# Nanobody substitutions against a Xanthomonadaceae methyltransferase

The target was methylated-DNA--protein-cysteine methyltransferase, a DNA repair protein from Xanthomonadaceae, and the sequence used may be one domain of it. The site spanned several helices, their adjoining loops and the C-terminal tail.

Target sequence: MDSADEAKVWKVIRAIPAGTVLGYGEVGRLAGFPKRARWVAKLLASKTPAGLPWHRVLRSDGKIAFAEGSSGYERQLAALKKEGVEVRNGRVLKKRVVTEDEHLWGPPV

Starting nanobody (VHH) sequence: QLQLVESGGGLVQAGGSMRLSCAASRNIFAYLMGWHRQAPGKQRELVAKIELYATYYADSVKGRFTISRDNTKNTVYLQMNSLKVEDTAVYYCAARRMGRTEDYWGQGTQVTVSS

The two are predicted to dock like this:
């Protein structure tokens, strides 16, 4: 994975609307790298461009990946709360309307 | 509020080609974009979809149809080649914003393929 691949990840993350969160795996898939959740997580842990809304990316189960009480956890929690995202017990509860997405939009690409 | 307007439909002979356009009222970069169609008496079906870097095609159109997007013009295209009578349908442009579950739909454009 090279710097051009990383740039695609950054472009996806910059496009996440305020008040919305995505999982690491979903970010990878949208950037053209399916099944690369760990790589996306490592990328965010090691380097993050200035101004990137990294706080909008977390685990697929909605859990903040930083240990509770760490500075990373507190920064992510504060940023999410500022955008109106509810966090309970370290977890963002995504409201998902199940409309049989594959029936309507086909399989994930 | 995303508004979608389809154009380019009409009557074409079997074996012919046609290009559909979908103009969006705002930037579409953060949207999953797609084309669906509905033939008389049938359910609406996905024809093609395009995300940022990936495309998908229904088996019935693979190799004949190509979806593309021009984010600078906020427009999505469907190039339809080797058209068949069974491609006759109303074609709808659709969109879903990244991380959301709401779908936006155009009013549709009629494509009629005559033998």
């Amino acid at each position: 994975m090279d710097s051009a691949d990383e740039a695609k990840v950054w472009k996806v993350i910059r496009a996440i609307p305020a008040g919305t969160v995505l999982g690491y795996g979903e970010v990878g898939r949208l950037a053209g790298f399916p099944k690369r959740a760990r790589w996306v997580a490592k990328l965010l842990a090691s380097k993050t461009p200035a101004g990137l809304p990294w706080h909008r990316v977390l685990r697929s189960d909605g859990k903040i990946a930083f240990a509770e009480g760490s500075s990373g956890y507190e920064r992510q929690l504060a940023a999410l709360k500022k955008e109106g995202v509810e966090v309970r017990n370290g977890r963002v509860l995504k409201k998902r309307v199940v409309t049989e997405d594959e029936h309507l939009w086909g399989p994930p690409v | 509020q995303l508004q979608l307007v389809e154009s380019g439909g009409g009557l074409v002979q079997a074996g012919g080609s046609m290009r559909l356009s979908c103009a969006a009222s705002r930037n579409i970069f953060a949207y999953l974009m797609g084309w669906h169609r509905q033939a008389p008496g049938k359910q609406r079906e996905l024809v093609a979809k395009i995300e940022l870097y990936a495309t998908y095609y229904a088996d019935s159109v693979k190799g004949r149809f190509t979806i593309s997007r021009d984010n600078t013009k906020n427009t999505v295209y469907l190039q339809m080649n080797s058209l068949k009578v069974e491609d006759t349908a109303v074609y709808y442009c659709a969109a879903r914003r990244m991380g959301r579950t709401e779908d936006y739909w155009g009013q549709g454009t009629q494509v009629t393929v005559s033998s």

All structures and binding effects described here were computed, and experiments would be needed to confirm them. Numbering is sequential along each chain and follows no antibody scheme. Each step made one substitution in the binder and was compared with the template, meaning the best design up to that point.

1. F29Y, in CDR1, was predicted to be damaging, and the starting design remained the template. The phenylalanine had rested against target K11 and A15, on one face of a helix, whereas the tyrosine could not be placed reliably. Its added hydroxyl may have been hard to accommodate on that surface.

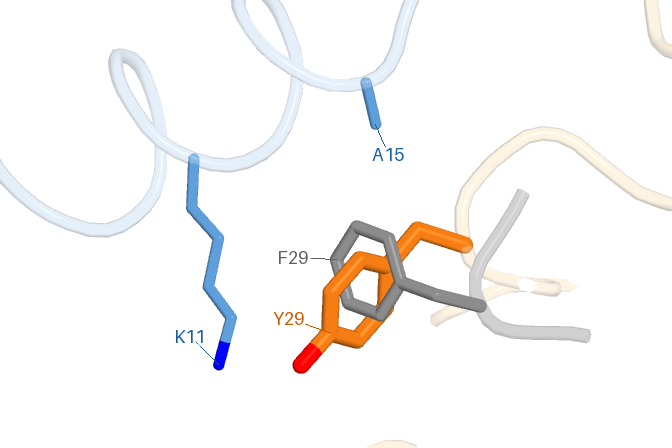
F29Y is shown with target K11 and A15, with the old side chain in gray, the new one in orange and target residues in blue. These views use one predicted model apiece and draw its polar contacts as dashes; only those that persist from model to model count as bonds in the text.

2. R97L, in CDR3, was predicted to be advantageous and was carried forward. Both side chains lay against target P17, and the only contact change was that binder M98 lost target L22. The contacts did not explain the gain, although leucine may be a better partner than charged arginine for a nonpolar proline ring.

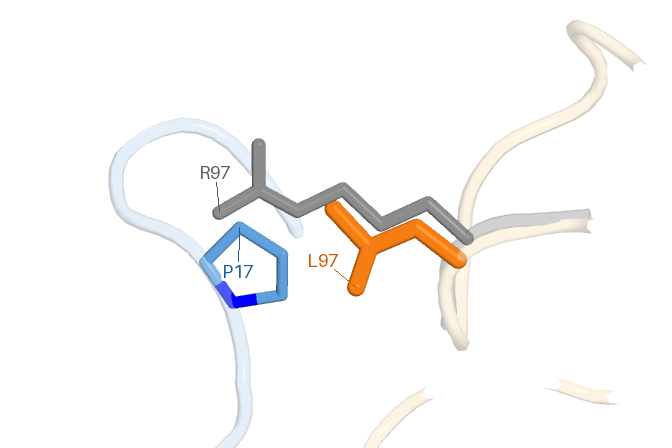
R97L is shown beside target P17.

3. The CDR1 substitution Y31F was predicted to be tolerated but neutral, so the template kept tyrosine. Neither ring made a lasting contact with the target, which probably left the hydroxyl with little to contribute. Binder M98 regained target L22 without evident benefit.

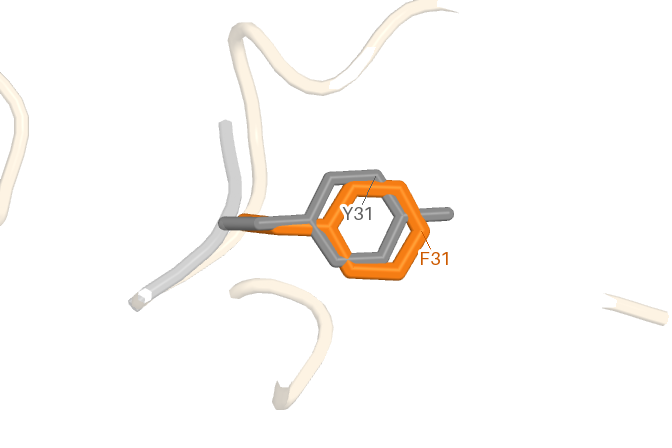
Y31F is shown with no target residue near enough to draw.

4. L32Y, also in CDR1, was predicted to be damaging and was dropped. Leucine had packed against target W105, while tyrosine instead reached target L30 and hydrogen-bonded to target E26. Binder L52 and M98 gained contacts, but binder E51, A54 and Y56 lost contacts with target V109 or P107. The larger ring seemed to trade away useful packing on the target's tail.

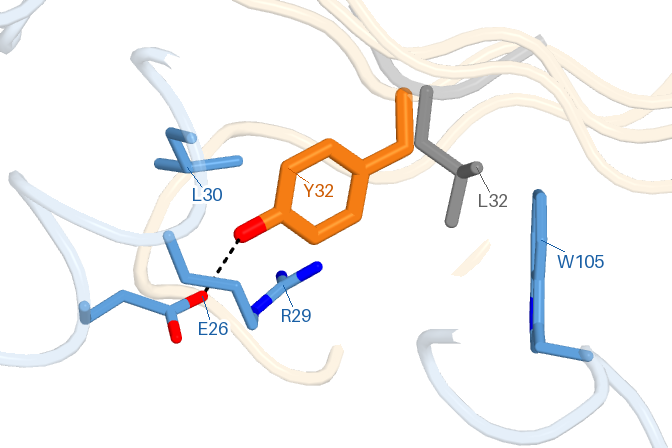
L32Y is shown with target E26, R29, L30 and W105.

5. For E51L, in CDR2, the predicted effect was strongly advantageous, and the variant became the template. Glutamate had formed a salt bridge with target R29 and touched target V109. Leucine settled against target L30 and D101, and the pose shifted, bringing binder A30 onto target A15 and binder L52 onto target V12 and A15. Binder H36 and K49 lost hydrogen bonds to the backbone of the target's tail. The new, largely nonpolar packing apparently outweighed both those bonds and the salt bridge.

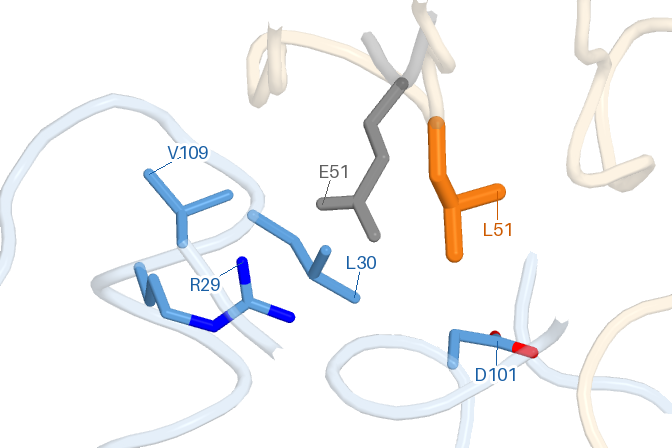
E51L is shown with target R29, L30, D101 and V109.

6. Y56E, in CDR2, was predicted to be tolerated, with no real change, and was not kept. Tyrosine had leaned on target P108, and glutamate found no stable partner. This suggested that the ring's contact with the tail mattered little in this template.

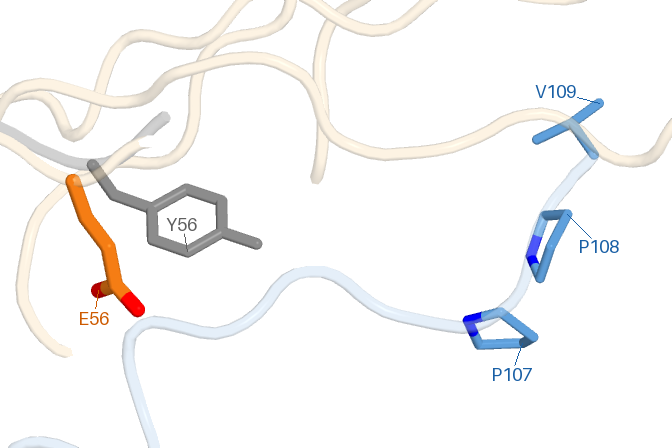
Y56E is shown with target P107, P108 and V109.

7. A30G, in CDR1, was predicted to be advantageous and entered the template. Alanine had packed against target A15, which glycine only grazed. However, binder F29 now reached target R14, and binder K49 gained hydrogen bonds to the backbone of target G106 and P107. Removing the methyl group may have given the loop room or flexibility to seat better.

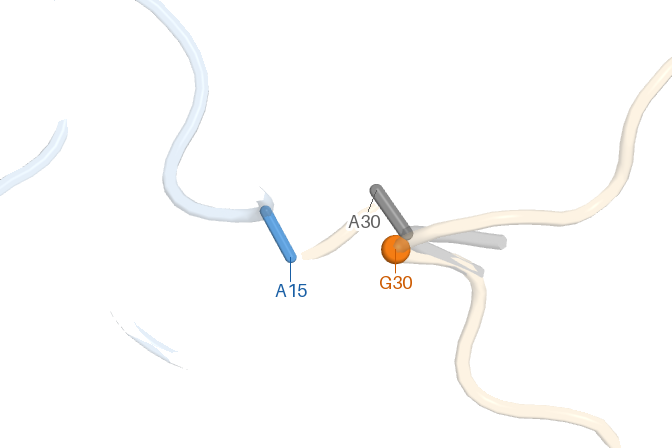
A30G is shown beside target A15.

8. In CDR3, R96Y was predicted to be severely damaging, so arginine stayed. Tyrosine kept the contact with target L104 and added target W105, but binder D103 stopped packing on that tryptophan and binder F29 lost target R14. The rigid ring may have disturbed a better arrangement around target W105.

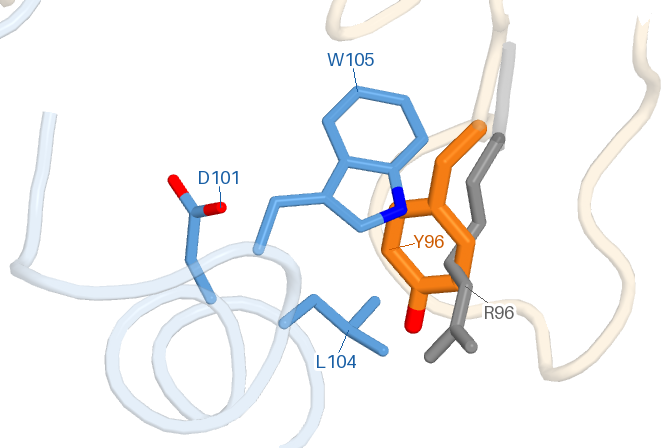
R96Y is shown with target D101, L104 and W105.

9. A54S, in CDR2, was predicted to be tolerated without benefit, leaving the template unchanged. Alanine had touched target L30 and V109, while serine kept the former and hydrogen-bonded to target R29. Binder R96 picked up target W105, but binder K49 lost target V109 and its hydrogen bond to the backbone of target P107. The gains and losses appeared to cancel.

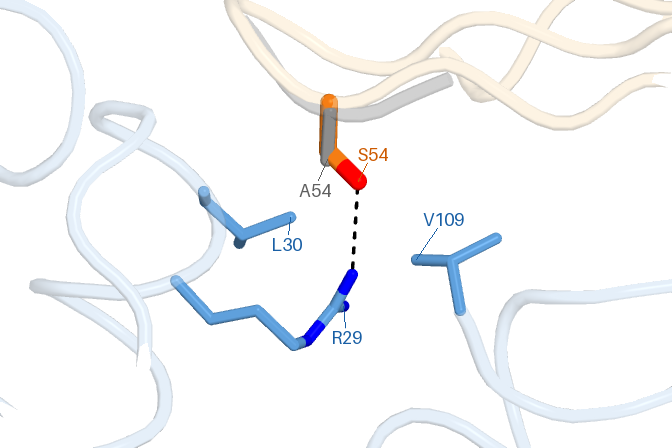
A54S is shown with target R29, L30 and V109.

10. G99Y, in CDR3, was predicted to be highly damaging and was discarded. Glycine had only brushed target T20, V98 and D101, whereas tyrosine lay across target P17, T20, V97 and V98. Contacts rearranged elsewhere too: binder K49 gained a salt bridge with target E100 but lost its hydrogen bond to target G106, and binder F29 and R96 lost target R14 and L104, respectively. Despite the added contacts, the loop probably depended on glycine's small size or backbone freedom.

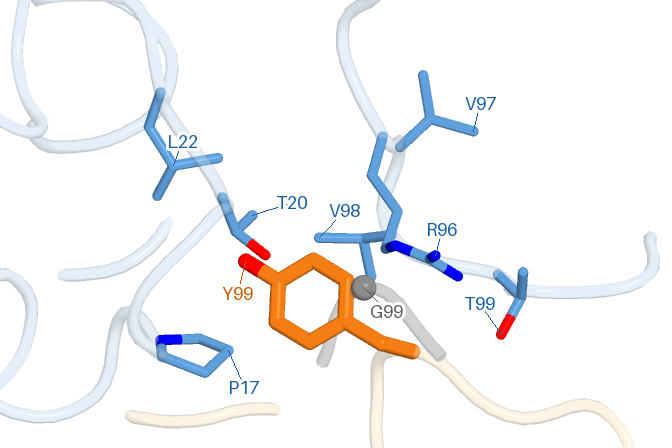
G99Y is shown among target residues including P17, T20, V97 and V98.

11. At the neighboring CDR3 position, M98V was predicted to be severely damaging, and methionine was retained. It had extended into a nonpolar patch formed by target A15, I16, P17 and L22, while valine had no dependable modelled position. A short, β-branched side chain presumably could not match methionine's flexible reach.

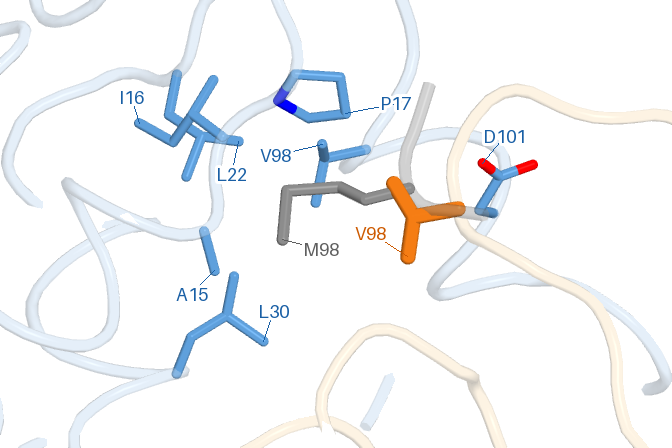
M98V is shown among target residues including A15, I16, P17 and L22.

12. Y53G, in CDR2, had a strongly damaging predicted effect and was not adopted. Tyrosine had packed against target K8, K11 and A31, while its backbone hydrogen-bonded to that of target L30. Glycine preserved only the backbone bond, which pointed to the side chain's packing as an important contribution.

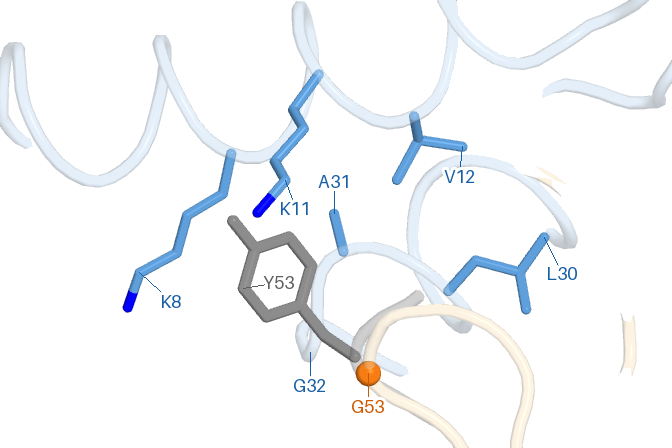
Y53G is shown with target K8, K11, V12, L30, A31 and G32.

13. At the same position, Y53Q was predicted to be highly damaging, so the template kept tyrosine. Glutamine merely skimmed target L30 and A31, with neither the lysine contacts nor the backbone bond, and binder A54 came away from target L30. A flexible amide seemed a poor replacement for a broad ring lying against the aliphatic parts of the target's lysines.

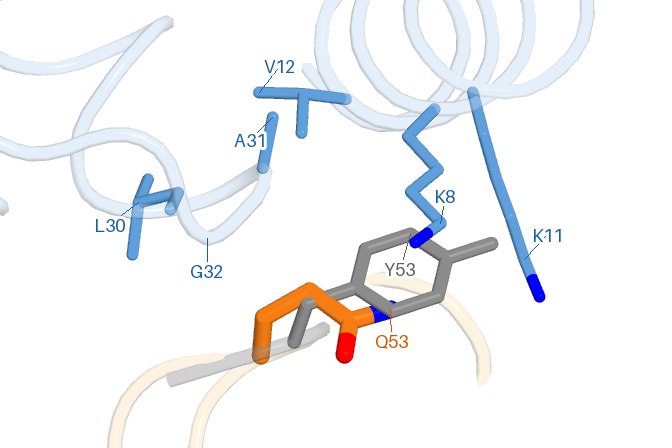
Y53Q is shown with target K8, K11, V12, L30, A31 and G32.

14. G30H, in CDR1, was predicted to be severely damaging and was dropped. Where glycine had hardly met target A15, histidine packed against it and hydrogen-bonded to its backbone. Meanwhile binder F29 lost target R14, binder L97 lost target P17, and binder K49 lost its bond to target G106. Together with step 7, this suggested that a side chain here kept other residues from seating well.

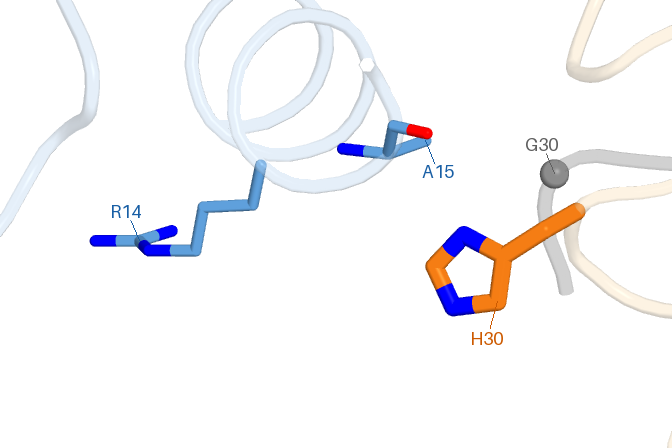
G30H is shown with target R14 and A15.

15. For R96E, in CDR3, the prediction was strongly damaging, and the template was unchanged. Glutamate touched target W105 instead of L104, and binder D103 again lost its packing on that tryptophan. A negative charge near target D101 may have been unfavorable, but uncharged tyrosine had also fared badly, so arginine's own shape or positive charge probably mattered.

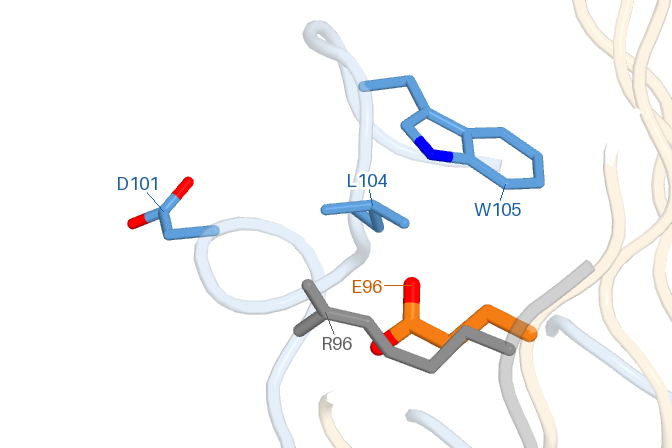
R96E is shown with target D101, L104 and W105.

16. T55I, in CDR2, was predicted to be tolerated, with no net effect, and was not carried forward. Threonine had made glancing contact with target V109, and isoleucine made none that persisted. Binder K49 lost its contacts with target G106, P107 and V109, which suggested that these links to the end of the tail were not essential.

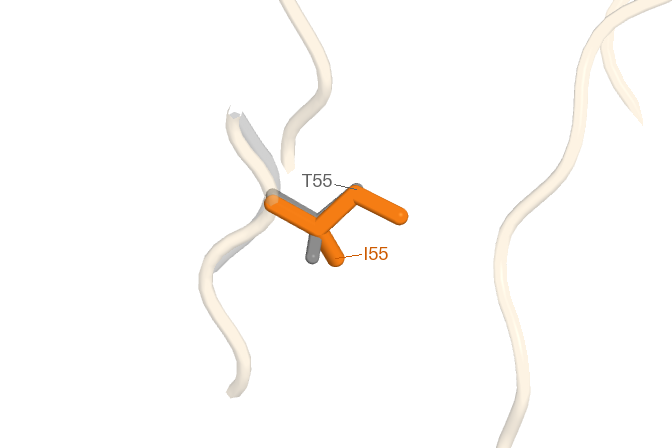
T55I is shown with no target residue near enough to draw.

The best design overall was A30G/E51L/R97L. This combination was predicted to be strongly advantageous relative to the start, and its interface was modelled with confidence.

Final sequence: QLQLVESGGGLVQAGGSMRLSCAASRNIFGYLMGWHRQAPGKQRELVAKILLYATYYADSVKGRFTISRDNTKNTVYLQMNSLKVEDTAVYYCAARLMGRTEDYWGQGTQVTVSS

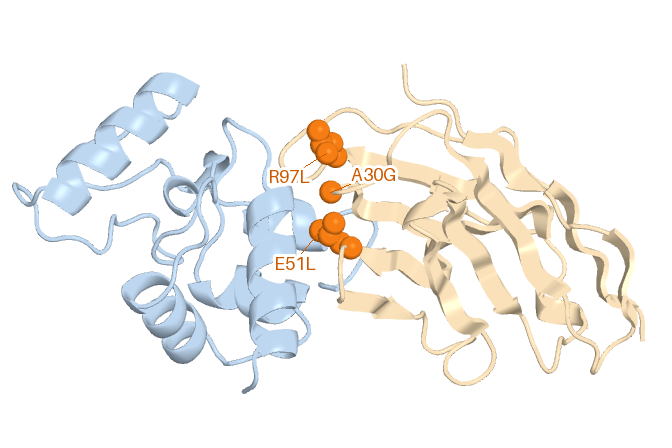
The whole final complex is shown with the target in pale blue, the binder in pale orange and the side chains that differ from the start as orange spheres.

Against this target, the predictions favored nonpolar packing across the helices and the loop around target P17. That meant leucine at binder position 51 against target L30, even at the cost of a salt bridge, and leucine at binder position 97 against target P17. They also favored keeping binder F29 on target K11, R14 and A15, the aromatic ring of binder Y53 on target K8, K11 and A31, and the long, flexible binder M98 in the patch beside target I16.

At the tail, target W105 was surrounded by binder L32, H36, L46, A94 and D103, while binder K49 hydrogen-bonded to the nearby backbone and binder R96 lay against target L104. Of these binder positions only 32 and 96 were varied, and the predictions preferred the existing leucine and arginine. Binder positions 31, 54, 55 and 56 each accepted the one alternative tried.

The predictions favored glycine at binder positions 30 and 99 and argued against bulk there, even when it added contacts. They also argued against tyrosine at binder positions 29, 32 and 96, glutamate at 51 and 96, and smaller replacements for binder Y53 and M98.